Designing a Minibinder for a Phytohabitans DUF3558 Protein

The surface covered by the binder is a patch of beta sheet, with its neighboring loops, on a DUF3558 domain-containing protein from Phytohabitans. One strand of the 87-residue minibinder pairs with an exposed target strand, while a binder helix lies across the sheet. All structures and binding effects described here are calculated, and none has been measured.

Target sequence: MCQLLDYVLIERIVGVKFDVAAAQKVDKTYTCAVQSMGAPRPDILLSVTVTTADAEVFQEELIPEGGAAVKGLGKAAYRQIRGAGGSAGPGVEVGWLTADARLIVLRYTFAAGQPRSAADALAPKLVELAKEINQTSV

Starting binder sequence: GKKISKSGALISAEVRKNPDDPNAWDVYDRVDYPNGDWEEIFIKGLKDKNKAKEIIKRAFGKFPNSISPENFKIVMELVMEELKKVN

This is the structural model for those sequences.
Amino acid sequence: MCQLLDYVLIERIVGVKFDVAAAQKVDKTYTCAVQSMGAPRPDILLSVTVTTADAEVFQEELIPEGGAAVKGLGKAAYRQIRGAGGSAGPGVEVGWLTADARLIVLRYTFAAGQPRSAADALAPKLVELAKEINQTSV
Amino acid sequence: GKKISKSGALISAEVRKNPDDPNAWDVYDRVDYPNGDWEEIFIKGLKDKNKAKEIIKRAFGKFPNSISPENFKIVMELVMEELKKVN
């Protein structure tokens, strides 16, 4: 089970109930993903990677195009609205650098056919979820 | 139960009654590789215990060799395909 992604916390903040999870550790990256049974979307992905990057490297090199800075989350953070693609709808990504040298990426992906405005509306909630995860993950 | 594969991976599987629904079952599957990598799946609330048991029986060894954020859907598709075969 994904220790950093609590189904109750997710439902409280994001308003979606999930009941299936998969996780892995490959090399220095821990990944967790959740979805509902029988529905590949929406889903949430969380990855945690041990990194040597500092806040300067993060802000200059690791923020994706179109990412906007987020205050009050780790040493440095961004949020990004992601466009729909393939069988997926739009999405929101929040990435941040923790005080203890981890890069964390949290992504929510909508089902195909959902409008970008749904992702825009979700963005502040996903930032709130990221802050809760950061408080419990150290 | 636990098993060790020919390649040395430790395979752990469990079906437990759901603590919130007396008619539902949870499935936990995990593979620990010799190099320290691992993969796991947790499925909550399956209504058919025999399907939960078949997921464990059929799903072990079908995890991708490496799961990344992009590959999560592959693992879930494999699990869902195994569920369709249990009738």
């Amino acid at each position: 089970m994904c220790q950093l992604l609590d189904y109750v916390l997710i439902e409280r903040i994001v308003g979606v109930k999930f009941d299936v999870a998969a996780a892995q550790k490959v090399d220095k990256t821990y990944t967790c993903a959740v979805q509902s049974m029988g529905a590949p979307r929406p889903d949430i992905l969380l990855s945690v990677t041990v990194t040597t990057a500092d806040a300067e490297v993060f802000q200059e090199e690791l923020i994706p195009e179109g990412g906007a800075a987020v205050k009050g989350l780790g040493k440095a953070a961004y949020r990004q609205i992601r466009g729909a693609g393939g069988s997926a709808g739009p999405g929101v990504e929040v990435g941040w650098l923790t005080a203890d040298a981890r890069l964390i990426v949290l992504r929510y992906t909508f089902a195909a056919g959902q409008p970008r405005s749904a992702a825009d509306a979700l963005a502040p909630k996903l930032v709130e979820l990221a802050k809760e995860i950061n408080q419990t993950s150290v | 139960g636990k098993k060790i594969s020919k390649s040395g991976a430790l395979i752990s599987a469990e079906v437990r009654k759901n603590p919130d629904d007396p008619n539902a079952w949870d499935v936990y599957d995990r593979v620990d590789y010799p190099n320290g990598d691992w993969e796991e799946i947790f499925i909550k609330g399956l209504k058919d215990k025999n399907k939960a048991k078949e997921i464990i029986k059929r799903a072990f060894g079908k995890f991708p060799n490496s799961i990344s954020p992009e590959n999560f859907k592959i693992v879930m598709e494999l699990v869902m395909e195994e569920l369709k075969k249990v009738n």

At the outset, the binder's fourth strand forms backbone hydrogen bonds with target D19, A21, A23 and K25. Its second helix covers target V20, A22, A33 and M37 and reaches the polar Q35 and D43. Each trial makes one or more swaps in the template, the best binder so far, and is judged against it.

In trial 1, K73→R is predicted to be tolerated. The lysine, on the binder's helix, hydrogen bonds to target Q35 and the backbone of P40 and forms a salt bridge with D43. Arginine gives these up and lies near the like charges of target R41 and R107. The unchanged outcome suggests that the lysine's bonds contribute little here. The template keeps K73.

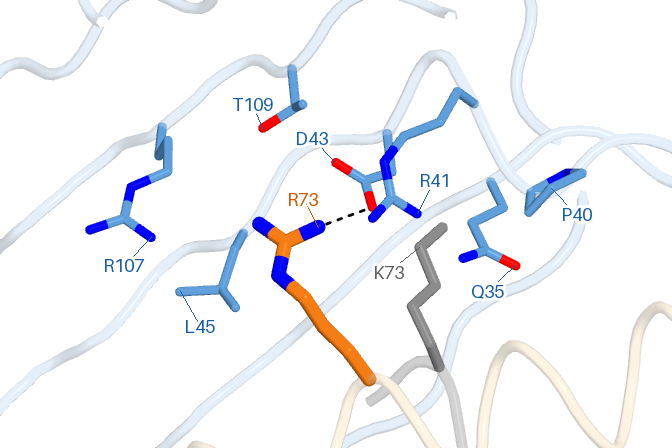
K73→R beside target Q35, P40, R41 and D43, with the old side chain in gray, the new one in orange and target residues in blue. These views use one predicted model apiece and draw its polar contacts as dashes; the text goes by what most predictions agree on, which may be fewer bonds.

Trial 2 tries K73→N, which is also predicted to be tolerated. The short, neutral asparagine only grazes target R41 and D43. Losing the salt bridge may be offset by removing a positive charge near R41. The template is unchanged.

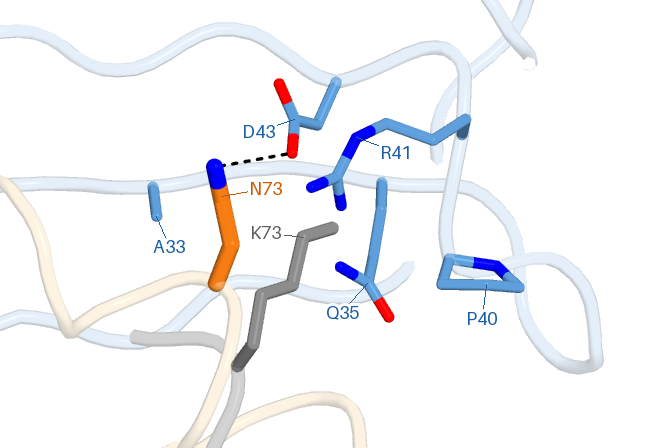
K73→N with target Q35, P40, R41 and D43.

The S68→Q swap of trial 3 is predicted to be tolerated, with no net gain. In the loop before the binder's helix, serine hydrogen bonds through its backbone to target Q24, whereas glutamine makes only slight contact. That bond appears dispensable in this template, though S68 stays.

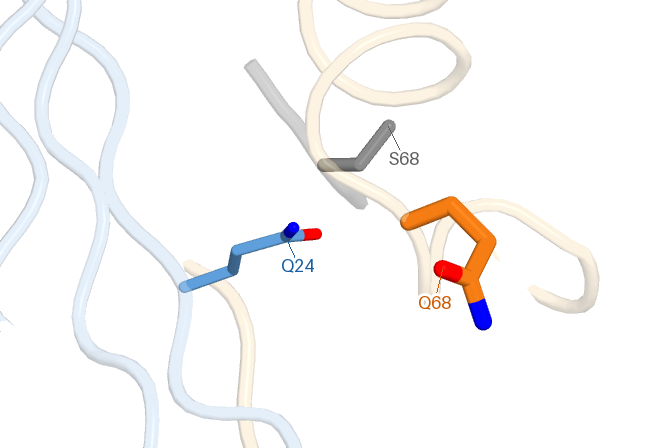
S68→Q with target Q24.

For E40→Y in trial 4, the prediction is again a tolerated swap. Tyrosine loses the glutamate's hydrogen bond to the backbone of target M1, but preserves both the strand pairing and the side-chain contact with A23. This strand position seems not to need an acid. Tyrosine is not adopted.

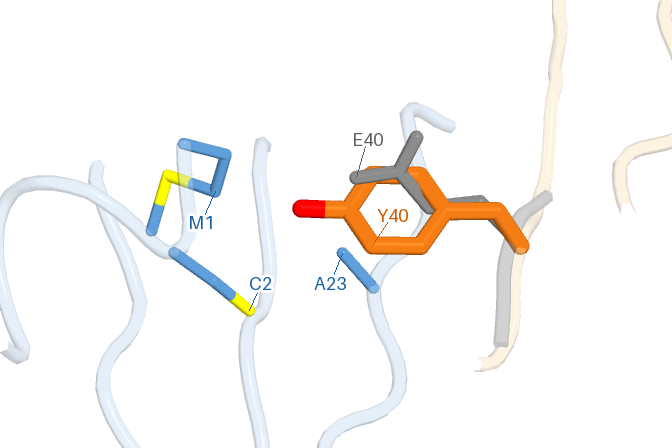
E40→Y with target M1, C2 and A23.

Trial 5 introduces E39→L, predicted to be advantageous. Both side chains merely brush target A23 and Q24, so direct contacts do not explain the gain. Nearby, binder I67 now meets target V26, and binder F72 replaces P69 against target T31, while binder K73 loses its hydrogen bonds to target Q35 and P40. Leucine may help settle the binder's strand against its loop and helix. L39 enters the template.

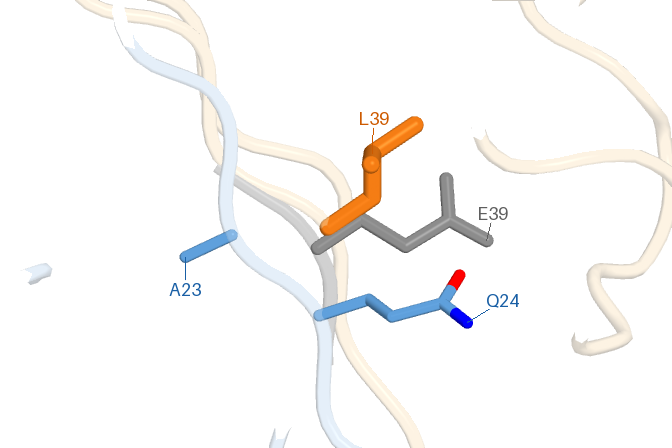
E39→L with target A23 and Q24.

Trial 6 combines D37→Y/S68→Q and is predicted to be damaging. The aspartate had rested against target K25 and V26 and hydrogen bonded to the backbone of D27, while the serine lay loosely by Q24 and V26. The variant cannot be placed reliably on the target, so its contacts are unknown. The earlier tolerance of Q68 casts suspicion on Y37, but tyrosine is not tested alone. Neither swap is kept.

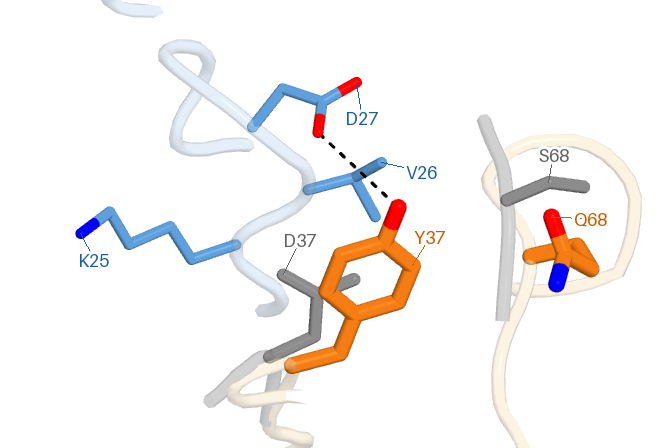
D37→Y/S68→Q with target K25, V26 and D27.

In trial 7, F42→G/M76→L is predicted to be advantageous. Glycine maintains the backbone pairing with target A21, the phenylalanine's only clear interface role. On the helix, methionine had spread over target V20, A21, A22, A33 and Q35, while leucine concentrates on A22. Binder S68 regains its bond to target Q24, and binder K73 its bond to target Q35. Less bulk may let the binder seat better, although neither swap can be credited separately. Both join the template.

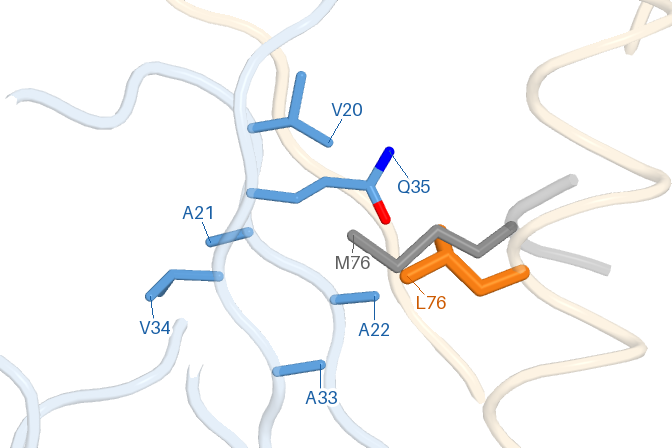
M76→L with target V20, A21, A22, A33 and Q35.

Trial 8 makes the swap M80→K, with a result predicted to be damaging. The methionine, farther along the helix, lies against hydrophobic target V20 and M37. Lysine retains the M37 contact and hydrogen bonds to target Q35 and the backbones of S36 and A39, but the salt bridge from binder E77 to target R41 disappears. The new bonds probably fail to repay the cost of drawing a charge out of water. M80 stays.

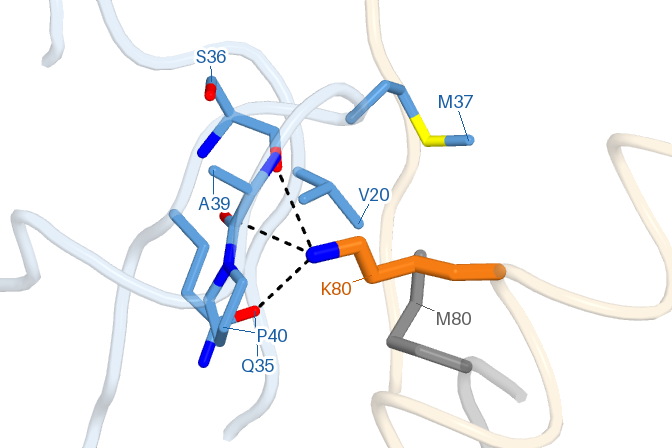
M80→K with target V20, Q35, S36, M37 and A39.

F72→S, in trial 9, is predicted to be damaging. The phenylalanine ring reaches from the helix over target A22, A23, Q24, T31, C32, A33 and L45. Serine offers only a backbone hydrogen bond to Q24, and binder K73 loses its links to target Q35 and D43. Small target side chains appear to leave a hollow that a ring fills and serine cannot. The template retains F72.

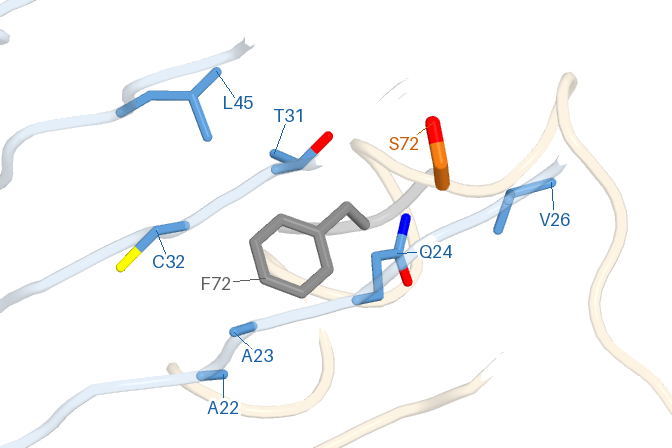
F72→S with target A22, A23, Q24, T31, C32 and L45.

Trial 10 shortens a side chain with L83→V, and the swap is predicted to be advantageous. Leucine, near the end of the helix, has no consistent contact with the target, whereas valine rests against target M37. Its compact shape presumably fits better beside the methionine. V83 is carried forward.

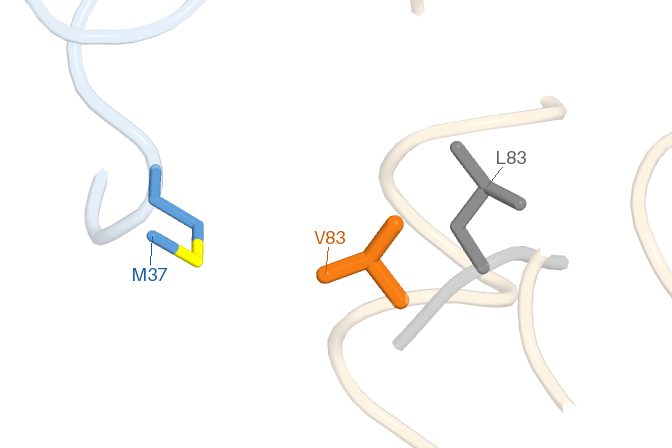
L83→V with target M37.

Trial 11 repeats M80→K on the updated template, where it is predicted to be severely damaging. Lysine makes the same hydrogen bonds as before and this time preserves the methionine's contacts with both target V20 and M37. However, binder L39, E40 and L46 lose their hold on target Q24, A23 and M37, respectively. Again, the likely problem is a charge in a hydrophobic setting, and M80 remains.

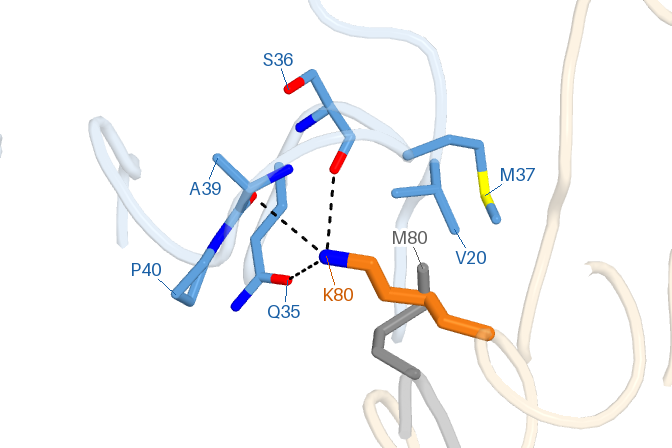
M80→K with target V20, Q35, S36, M37 and A39.

In trial 12, the pair L46→A/K73→N is predicted to be severely damaging. Leucine had touched target M37, and lysine had bridged to D43 and lain against L45. Neither replacement keeps a stable contact. Since N73 was tolerated earlier, the loss of L46 is a plausible cause, but K73 may matter more in this template. Both swaps are discarded.

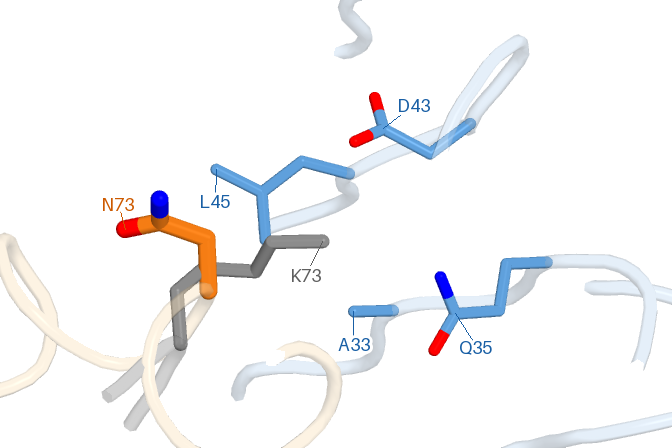
K73→N with target A33, Q35, D43 and L45.

Trial 13 tests E40→M, which is predicted to be advantageous. Like glutamate, methionine touches target M1 and pairs with the backbone of A23, though it loses the side-chain contact with A23. Elsewhere, binder E77 gains contact with target P40 and binder I43 parts from target M37. A flexible nonpolar chain may suit M1 better than either an acid or the rigid tyrosine. The template takes on M40.

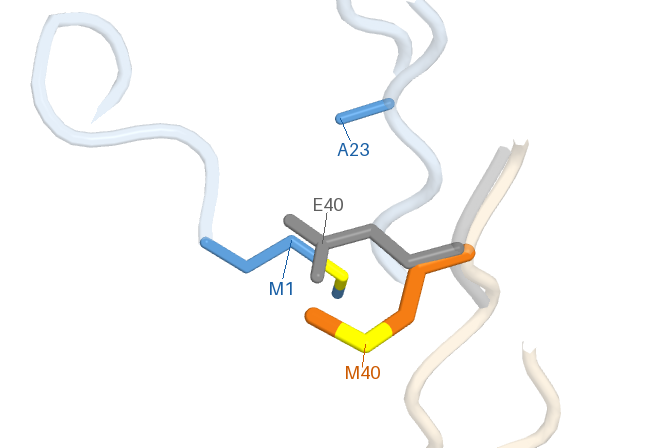
E40→M with target M1 and A23.

The V83→I swap in trial 14 is predicted to be severely damaging. Isoleucine is just one carbon larger, yet it only skims target M37, where valine sat closely. Binder K73 also ends up near the like charge of target R41. Together with the leucine result, this suggests a tight size limit, although the contacts hardly account for so large a loss. V83 stays.

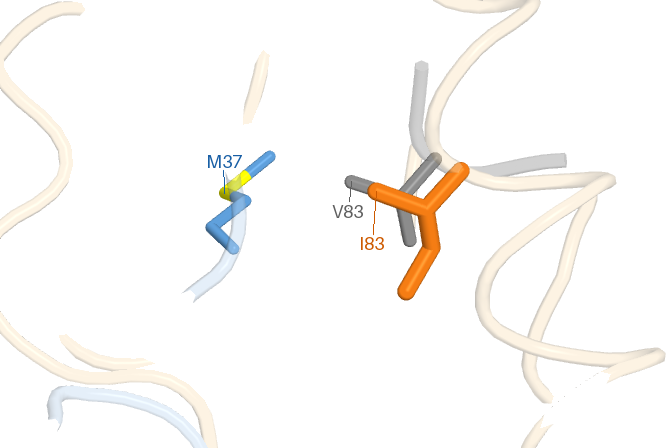
V83→I with target M37.

For trial 15, E77→I is predicted to be severely damaging. Both side chains reach from the helix to target P40, but only glutamate forms a salt bridge with R41. Without it, binder K73 lies near target R41 and loses contact with L45. The acid probably both anchors the helix and buffers these positive charges, and it is retained.

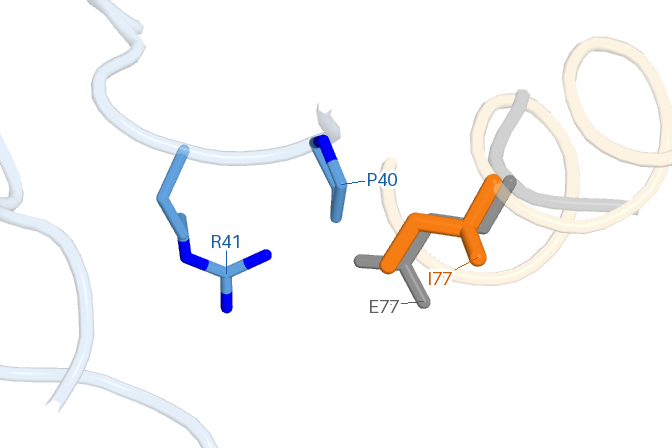
E77→I with target P40 and R41.

In trial 16, L76→F is predicted to be damaging. Leucine here touches target A22 and Q35, and phenylalanine extends to V20, A21 and A33 as well, much as the original methionine did. Broader contact need not mean better fit, and the ring may crowd the helix against the sheet. The template keeps L76.

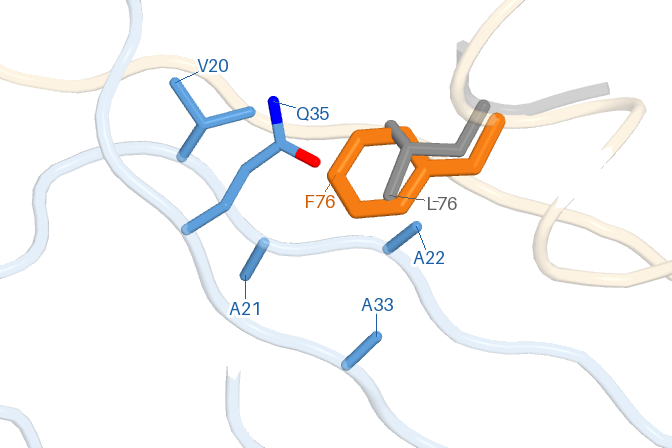
L76→F with target V20, A21, A22, A33 and Q35.

The best design overall carries E39→L/E40→M/F42→G/M76→L/L83→V. It is predicted to be far better than the starting binder, with a confidently modelled interface.

Final binder sequence: GKKISKSGALISAEVRKNPDDPNAWDVYDRVDYPNGDWLMIGIKGLKDKNKAKEIIKRAFGKFPNSISPENFKIVLELVMEEVKKVN

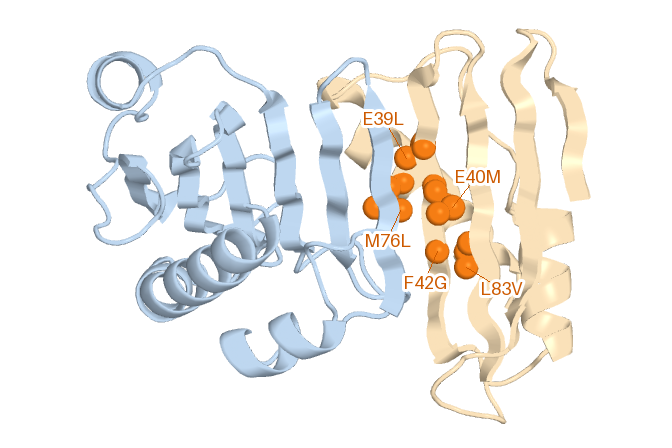
The final complex, with the target in pale blue, the binder in pale orange and side chains that differ from the start as orange spheres.

The predictions favor a binder whose residues 38, 40, 42 and 44 pair through their backbones with target K25, A23, A21 and D19. On that strand they favor leucine at 39 and methionine at 40, with D37 and L46 best left in place on the evidence of paired swaps. On the helix, they favor an aromatic ring at 72 over the target's small side chains, leucine at 76 (adopted together with glycine at 42), methionine at 80 and a compact valine at 83 beside target M37, and an acid at 77 facing target R41. Binder positions 68 and 73 appear permissive, at least in the starting design. The changes to avoid are a small polar residue at 72, lysine at 80, loss of the charge at 77, and extra bulk at 76 or 83.